# Changing a nanobody against an RmlD-like substrate binding domain-containing protein from Bacteroidota

Target sequence: MEKLSPEVFFLYSSSISVYGDRLKKPFIKVGDPLRPSEGDEYARTKIKAEKIIIASKLDWSIFRLAVVMGGHKISKLMFHQPLKTSFEIVTPEDTARVFVNAINKMELLSGKIFNLGGWEKCRISYENFLSRSFKIYGLGELDFPSKTFAKKNFHCGFYEDENELNDILGFRRDTIDSYFEKESNKVSSFKKSATKLLNKPIKYHLLKQSEPYKAYTQNDKVQSKHFFVNLES

Starting nanobody, numbered sequentially along the chain: QVQLQESGGGLVQAGGSLRLSCAVSGIIFSLTRFYWYRQAPGKQRELVAIITRNGVTFYADSAKGRFTISRDNTKNTVYLQMDNLKPEDTAVYYCNAASMIDDYWGQGTQVTVSS

Structure prediction before any mutation:
């Protein structure tokens, strides 16, 4: 038996988005088809990179990251995700621990593809995630009109097989509850109170940014086909 | 010593099927990635399919939907199921296990698809 470890180990951060729309089949395994949602060029780029790495003779591993919750700015893309999405997060702290702990475990990771998520206690519906976020920031209820959120052609789901990676790396510490506790501690009482006073103007501004809502109200048939299932009923 | 022995090639009519096997010895099979390559006369060797240590598969565009790579860790064997064969699939098919340091090839098995 001949084995020489290469001096270089190539670890690539891929994305849950490569699996595409999982509303109807939310549990994801590494072997599932890679079927990016319509228009998701980020996912297509990730798939191309994975193919190049896998075809190489490098000593590599690929981690397909779930949603890393941190460092994001408010974006109109929040409305592109259906409320019924099975949403699994991983914190930046747990994600960083993955990469630190991988340094000493390369032999166990080499030549394998892993799903990286926060596991069962980091699972939530997107609707519940937004509802909890709104309460923490003082925005009140998640009370947007019908057709504000897309009904299809996004991504995310629950990783069914992420224990493979945690069994090797022991990285999970956070939960959905610990995430929201940290977020609550960042919000000053003054800013929360101010947001409560202005929640209706703020939500009206957000609604005006919704591309699904614009597609519906402006009768844009192309965009409506992208965001919605069966509009005729 | 590392050995990769292909089998299962032969002559088949267009639209037919073949299953190639690659028996592997001399390495830790469960820790190894495997590839199928093919080389038609006068052409460069080209990648057909890849299977990772944990069973994830990748295919060249010419093979998608028709070919299936698999592995059996209990028999130390890699397979290539080839369905709906076309004359352009005619080639010598090679099993390959490789890293940056080592590159192990089988001797190949001929697949010939008649029109």
């Amino acid at each position: 038996m001949e084995k020489l470890s290469p001096e270089v180990f190539f670890l690539y951060s891929s994305s849950i988005s490569v699996y595409g729309d999982r509303l109807k089949k939310p549990f994801i395994k590494v072997g599932d088809p890679l079927r990016p949602s319509e228009g998701d060029e980020y996912a297509r780029t990730k798939i191309k990179a994975e193919k190049i790495i896998i075809a190489s003779k490098l000593d590599w591993s690929i981690f397909r990251l779930a949603v890393v919750m941190g460092g994001h700015k408010i974006s109109k893309l929040m409305f592109h995700q259906p409320l019924k999405t099975s949403f699994e997060i991983v914190t930046p702290e747990d994600t960083a621990r993955v990469f630190v702990n991988a340094i000493n475990k390369m032999e166990l990771l080499s030549g394998k593809i892993f799903n990286l998520g926060g596991w069962e206690k980091c699972r939530i519906s997107y609707e519940n995630f937004l509802s909890r976020s709104f309460k923490i920031y003082g925005l009140g209820e998640l009370d947007f009109p019908s057709k504000t959120f897309a009904k299809k052609n996004f991504h995310c789901g629950f990783y069914e097989d992420e224990n493979e990676l945690n069994d090797i790396l022991g990285f999970r510490r956070d939960t959905i509850d610990s995430y929201f506790e940290k977020e609550s501690n960042k919000v000053s009482s003054f800013k929360k109170s101010a947001t409560k006073l202005l929640n209706k103007p703020i939500k009206y501004h957000l609604l005006k940014q919704s591309e699904p809502y614009k597609a519906y109200t402006q009768n844009d048939k192309v965009q409506s086909k992208h965001f919605f299932v069966n509009l005729e009923s | 010593q590392v050995q990769l022995q292909e089998s299962g090639g032969g002559l088949v009519q267009a639209g037919g099927s073949l299953r190639l096997s690659c028996a592997v010895s001399g390495i830790i099979f469960s820790l190894t990635r495997f590839y199928w390559y093919r080389q038609a006369p006068g052409k460069q060797r080209e990648l057909v399919a890849i299977i990772t240590r944990n069973g994830v598969t990748f295919y060249a565009d010419s093979a998608k939907g028709r070919f299936t790579i698999s592995r059996d860790n209990t028999k130390n064997t890699v397979y290539l199921q080839m369905d709906n064969l076309k004359p352009e699939d005619t080639a010598v098919y090679y099993c390959n296990a490789a890293s940056m340091i080592d590159d192990y090839w089988g001797q190949g098995t001929q697949v010939t698809v008649s029109s």

Every structure and outcome here is computed, not measured in an assay.

## Step 1: phenylalanine 58 to lysine

Changing the binder's phenylalanine 58 to lysine makes predicted affinity decrease sharply. In the parent sequence, the best design so far, this CDR2 ring rests against target Lys51. The variant has no reliable pose, but a plausible cause is that lysine replaces a flat, nonpolar surface with a positive charge beside another positive charge. The change is dropped.

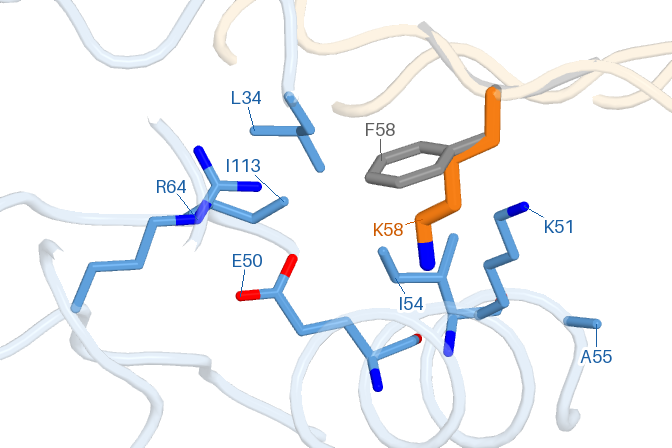
Phenylalanine 58 to lysine, overlaid on the parent's pose near target Glu50, Lys51 and Ile54, with the old side chain gray, the new one orange and target residues blue. Here and below, any dashes link polar atoms that lie close in one sampled model; the description keeps to bonds found in a majority of the models.

## Step 2: asparagine 54 to glutamate

With asparagine 54 changed to glutamate, the binder ranks far worse. Asn54, in CDR2, lies against target Lys112 and hydrogen bonds to the backbone of target Ile113. An acid next to a lysine looks attractive, yet no convincing complex emerges. Glutamate is longer and cannot donate a hydrogen bond from its side chain, so it may be unable to reproduce the backbone contact. Asn54 stays.

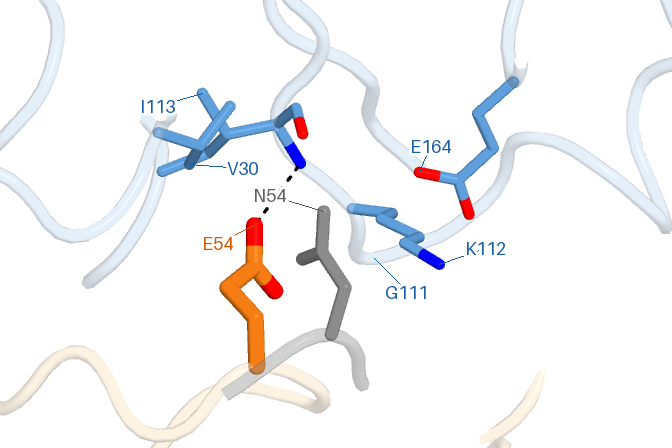
Asparagine 54 to glutamate, with target Gly111, Lys112 and Ile113.

## Step 3: phenylalanine 58 to tyrosine

Changing phenylalanine 58 to tyrosine gives a design that ranks worse. Tyrosine keeps the ring's contact with target Lys51, adds packing against Glu50, Ile54 and Ile113, and hydrogen bonds to Glu50 and Arg64. Meanwhile, binder Arg53 stops packing against target Ser110. These contacts do not explain the decline, a reminder that a richer contact pattern need not rank higher. The parent sequence is retained.

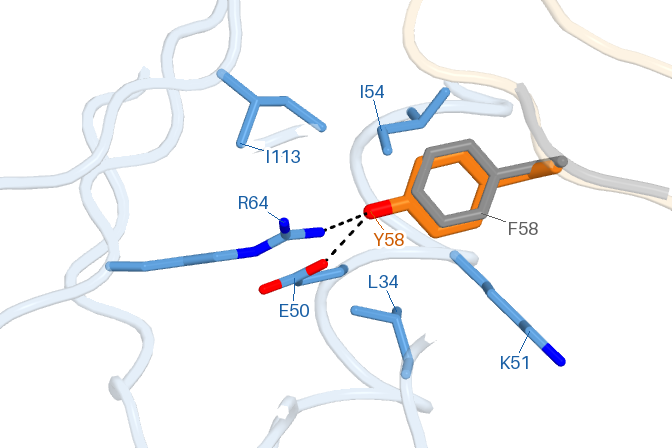
Phenylalanine 58 to tyrosine, with target Glu50, Lys51, Ile54, Arg64 and Ile113.

## Step 4: arginine 53 to glutamate and asparagine 96 to isoleucine

Together, arginine 53 to glutamate and asparagine 96 to isoleucine are predicted to make binding much weaker. Binder Arg53, in CDR2, hydrogen bonds to the backbone of target Glu107 and Ser110 and lies along Ser110, Gly111 and Lys112. Binder Asn96, in CDR3, hydrogen bonds to target Lys57.

Glutamate removes a like-charge pairing with Lys112 but gives up arginine's hydrogen bond donors, while isoleucine has no polar group to offer Lys57. With no dependable pose and both changes made at once, the loss cannot be assigned to either. Neither is kept.

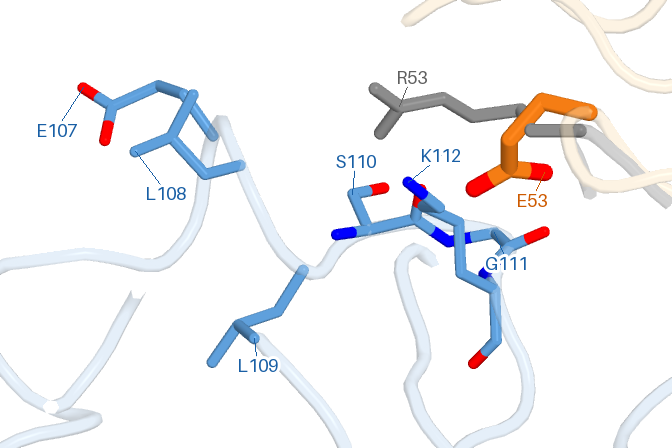
Arginine 53 to glutamate, overlaid on the parent's pose beside target Glu107, Ser110, Gly111 and Lys112.

## Step 5: glycine 26 to phenylalanine

Changing glycine 26 to phenylalanine leaves predicted affinity essentially unchanged. This CDR1 position makes no lasting contact with the target in either form, so the ring apparently has nothing to bind. Elsewhere, binder Met100 gains contact with target Asp59, and binder Arg53 loses its packing against target Ser110, with no net effect. The parent sequence keeps its glycine.

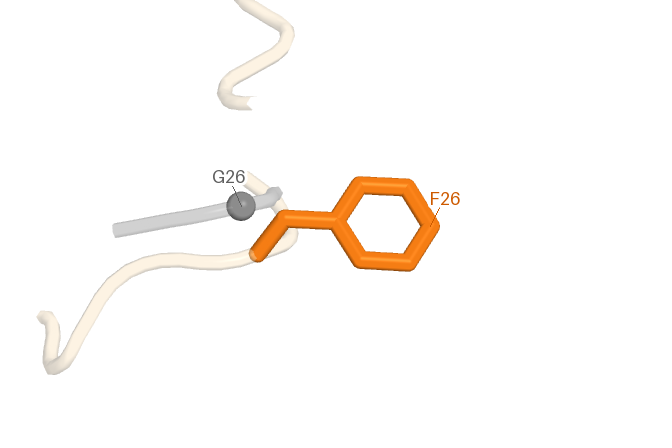
Glycine 26 to phenylalanine, with no target residue near enough to be drawn.

## Step 6: tyrosine 35 to glutamate

Predicted affinity falls steeply when tyrosine 35 becomes glutamate. Binder Tyr35, just after CDR1, hydrogen bonds to the backbone of target Ser56. The variant cannot be placed on the target with confidence. Glutamate lacks both the hydroxyl and the rigid ring that positions it, and nearby target Lys57 apparently offers no adequate compensation. The change is discarded.

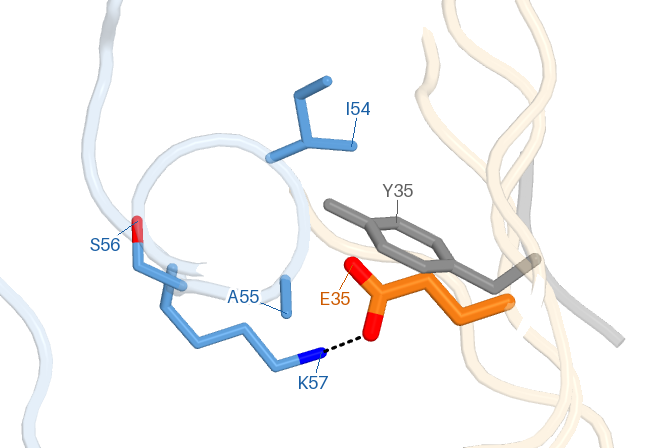
Tyrosine 35 to glutamate, with target Ile54, Ala55, Ser56 and Lys57.

## Step 7: arginine 33 to glutamine

The variant with arginine 33 changed to glutamine ranks far below the parent sequence. Arg33, in CDR1, hydrogen bonds to the backbone of target Leu58 and packs against target Trp60 and Gly111. Arginine suits such a site because its long chain and flat, charged tip can lie against an aromatic ring while donating hydrogen bonds. The shorter, neutral glutamine probably cannot do both, though its pose is too uncertain to tell. Arg33 remains.

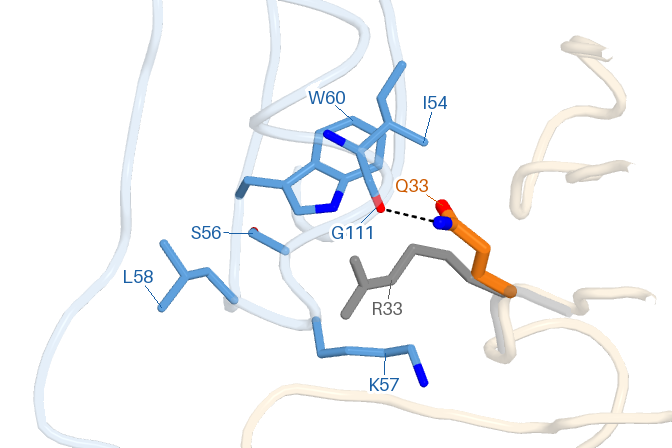
Arginine 33 to glutamine, with target Leu58, Trp60 and Gly111.

## Step 8: isoleucine 50 to phenylalanine and arginine 53 to tyrosine

Pairing isoleucine 50 to phenylalanine with arginine 53 to tyrosine yields a binder predicted to bind far more weakly. Binder Ile50, in CDR2, sits against Ile54 and Ala55 on a target helix, while binder Arg53 bonds to the target's backbone at Glu107 and Ser110. No reliable pose is found. Phenylalanine may crowd the helix, or tyrosine may fail to replace arginine's hydrogen bonds, but this step cannot separate the two. Both changes are dropped.

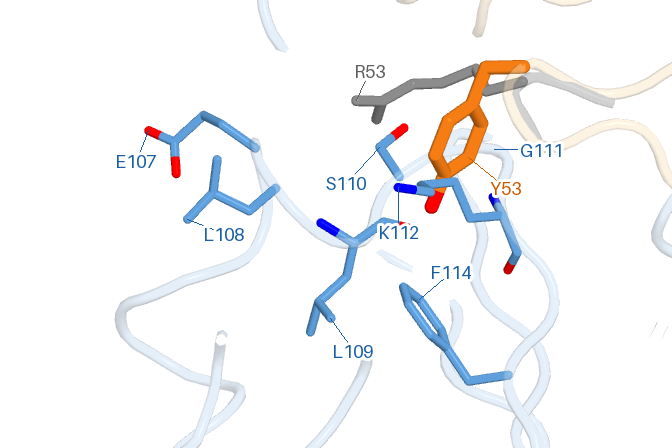
Arginine 53 to tyrosine, overlaid on the parent's pose beside target Glu107, Ser110, Gly111 and Lys112.

## Step 9: tyrosine 35 to threonine and isoleucine 50 to aspartate

Tyrosine 35 to threonine, combined with isoleucine 50 to aspartate, ranks far worse. The complex becomes uncertain, so only the old contacts offer clues. Threonine has a hydroxyl but is probably too short to reach the backbone of target Ser56. Aspartate would put a charge against the nonpolar target residues Ile54 and Ala55. Either could be responsible, and the parent sequence stands.

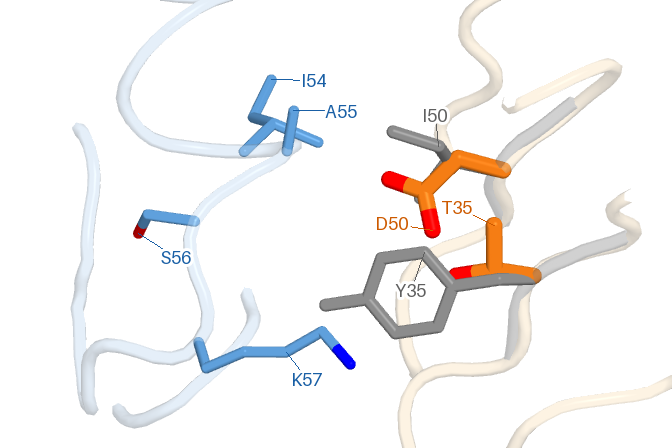
Tyrosine 35 to threonine and isoleucine 50 to aspartate, overlaid on the parent's pose near target Ile54, Ala55 and Ser56.

## Step 10: tyrosine 35 to arginine

Changing tyrosine 35 to arginine decreases predicted affinity. Arginine is long enough and has the donors to bond to the backbone of target Ser56, yet it gives no trustworthy pose. Since an acid and a base both fare worse here, the site probably favors tyrosine's neutral, rigid shape. Tyr35 is retained.

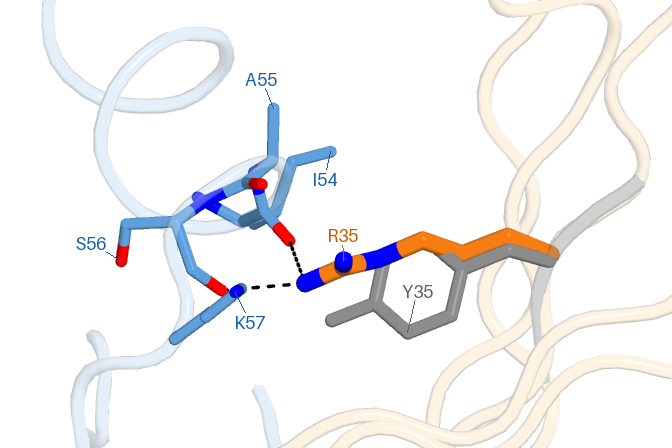
Tyrosine 35 to arginine, with target Ile54, Ala55, Ser56 and Lys57.

## Step 11: aspartate 103 to glutamate

With aspartate 103 changed to glutamate, predicted affinity increases. This CDR3 residue forms a salt bridge with target Lys57 both before and after, and binder Met100 now touches target Asp59. That new contact also appears in step 5 without benefit, so it is an unlikely explanation by itself. Glutamate's extra methylene may let the salt bridge adopt a more comfortable geometry. This variant becomes the parent sequence.

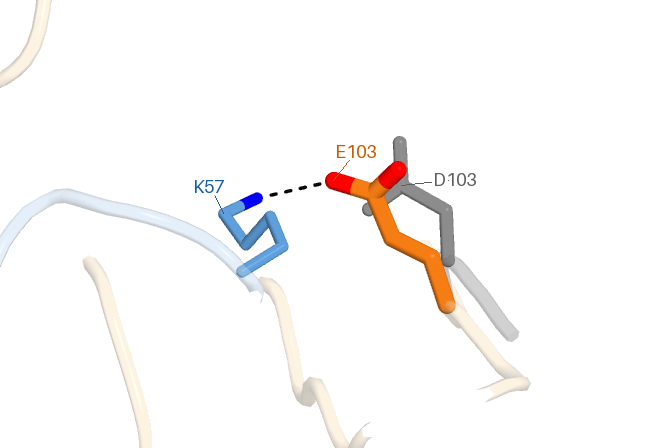
Aspartate 103 to glutamate, with target Lys57.

## Step 12: methionine 100 to lysine

Changing methionine 100 to lysine produces a binder predicted to bind more tightly. Lysine preserves this CDR3 position's packing against target Asp59 and adds a salt bridge with target Glu107. Both side chains are long and flexible, but lysine ends in a positive charge that suits these acidic neighbors. That likely accounts for the gain, which comes even though binder Arg33 loses contact with target Gly111. Lys100 joins Glu103 in the parent sequence.

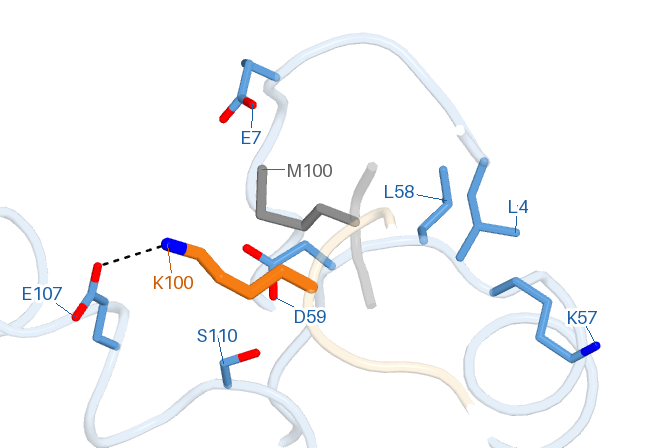
Methionine 100 to lysine, with target Lys57, Leu58, Asp59 and Glu107.

## Step 13: leucine 31 to phenylalanine and serine 99 to arginine

The design carrying leucine 31 to phenylalanine and serine 99 to arginine ranks better. Neither original residue has a consistent contact with the target. Now Phe31, in CDR1, packs against target Glu107, and Arg99, in CDR3, forms a salt bridge with the same residue. The ring can cover the glutamate's nonpolar portion while arginine complements its charge, although their separate contributions are unknown. Both changes are carried forward.

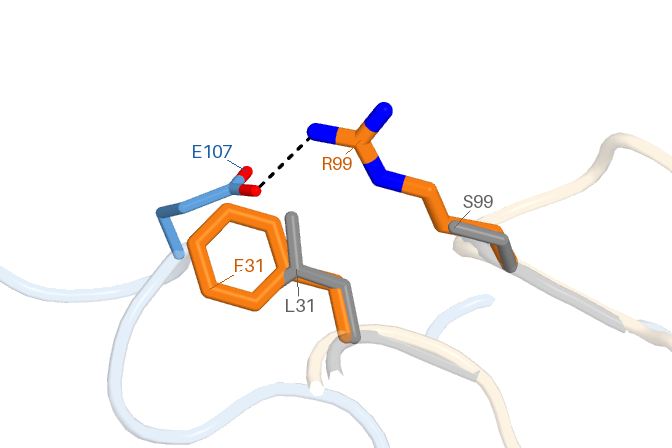
Leucine 31 to phenylalanine and serine 99 to arginine, with target Glu107.

## Step 14: isoleucine 50 to glutamine

Predicted affinity decreases when isoleucine 50 becomes glutamine. Isoleucine touches target Ile54 and Ala55, whereas glutamine retains only Ile54. Binder Tyr35 gains contact with target Ile54, and binder Phe58 with target Leu34, but these do not make up the difference. A polar amide is probably a poorer match for this nonpolar patch than a branched hydrocarbon. The parent sequence keeps Ile50.

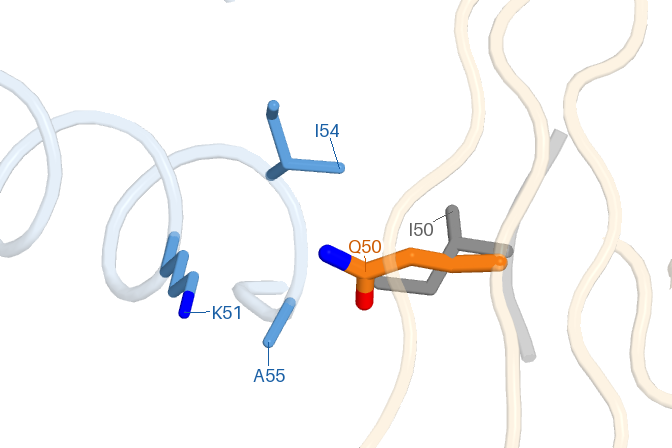
Isoleucine 50 to glutamine, with target Lys51, Ile54 and Ala55.

## Step 15: arginine 33 to valine

Changing arginine 33 to valine makes the design rank far worse. The hydrogen bond to the backbone of target Leu58 and the packing against target Trp60 vanish, and valine only grazes target Glu107 and Ser110. The binder also shifts, so that its Tyr35 no longer bonds to target Ser56 and its Ile50 leaves target Ala55. Together with step 7, this suggests that Arg33 holds neighboring contacts in place. The change is not kept.

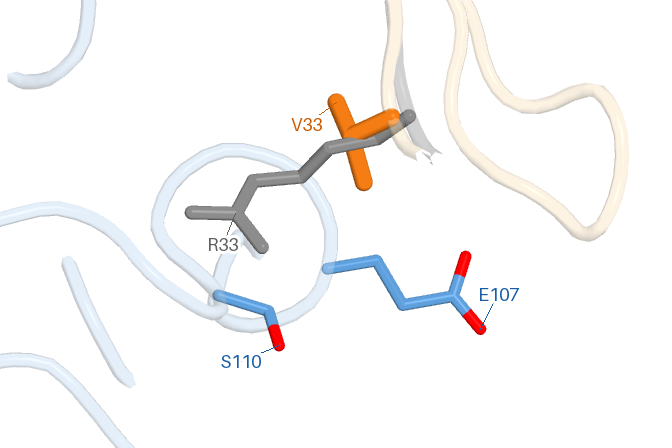
Arginine 33 to valine, with the parent overlaid on the variant's pose near target Glu107 and Ser110.

## Step 16: phenylalanine 58 to tyrosine

On the current parent sequence, phenylalanine 58 to tyrosine is predicted to bind more weakly. Here the binder's Phe58 rests on target Ile54 and Ile113. Tyrosine keeps Ile54 but trades Ile113 for Lys51, and the hydrogen bonds of step 3 are absent. The decline in both backgrounds suggests that the hydroxyl costs more to accommodate, perhaps through lost contact with water, than it returns. Phe58 stays.

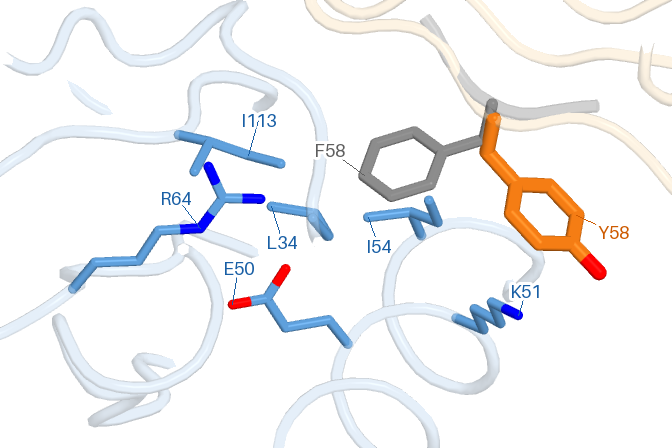
Phenylalanine 58 to tyrosine, with target Lys51, Ile54 and Ile113.

## Step 17: asparagine 54 to leucine

Changing asparagine 54 to leucine causes a large drop in predicted affinity. Leucine is close to asparagine in size and might still lie against target Lys112, but its side chain cannot hydrogen bond to the backbone of target Ile113. As with glutamate, no pose is dependable, which points to the short amide as the important feature. The parent sequence is unchanged.

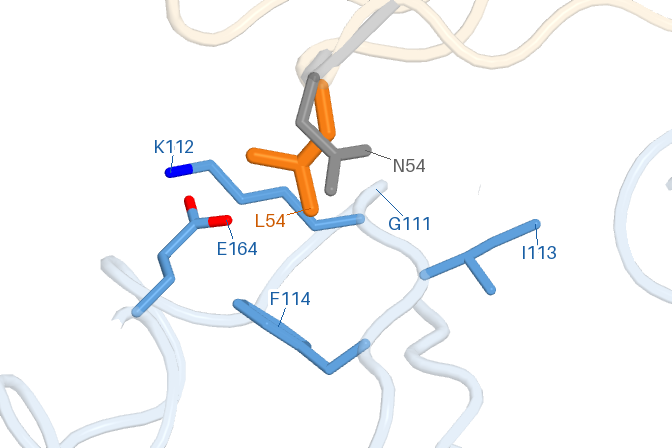
Asparagine 54 to leucine, overlaid on the parent's pose near target Gly111, Lys112 and Ile113.

## The resulting design

The best design is the one from step 13. It combines leucine 31 to phenylalanine, serine 99 to arginine, methionine 100 to lysine and aspartate 103 to glutamate. It ranks far better than the starting nanobody, and its interface is predicted with confidence.

Final sequence: QVQLQESGGGLVQAGGSLRLSCAVSGIIFSFTRFYWYRQAPGKQRELVAIITRNGVTFYADSAKGRFTISRDNTKNTVYLQMDNLKPEDTAVYYCNAARKIDEYWGQGTQVTVSS

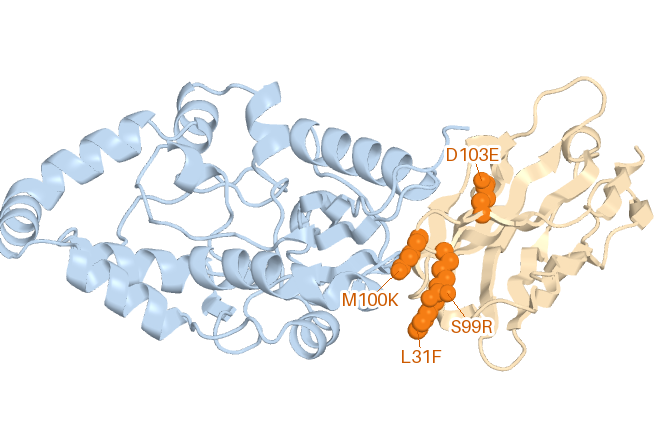
The whole final complex, with the target pale blue, the binder pale orange and the side chains that differ from the start as orange spheres.

## What this target wants from a binder

The predictions favor side chains that fit the target's exposed backbone. On the binder, that means arginine at 33 for target Leu58 and the adjacent Trp60, tyrosine at 35 for target Ile54 and Ser56, and asparagine at 54 for target Ile113. Binder Arg53 makes similar bonds to target Glu107 and Ser110, although it is never changed alone.

Against the nonpolar surface of target Ile54, Ala55 and Ile113, the predictions favor binder Ile50 and Phe58. Around that core, they favor complementary charge from CDR3. Binder Glu103 pairs with target Lys57, which also hydrogen bonds to binder Tyr37 and Asn96. Binder Lys100 pairs with target Glu107, which the jointly introduced Arg99 and Phe31 also engage.

The predictions argue against shortening binder residue 33, charging residue 35, replacing the amide at 54, or adding polarity at 50 or 58. Bulk far from the target, as at 26, brings nothing. The computed gains come from leaving the core intact and using longer or better-matched side chains to reach the charged target residues around it.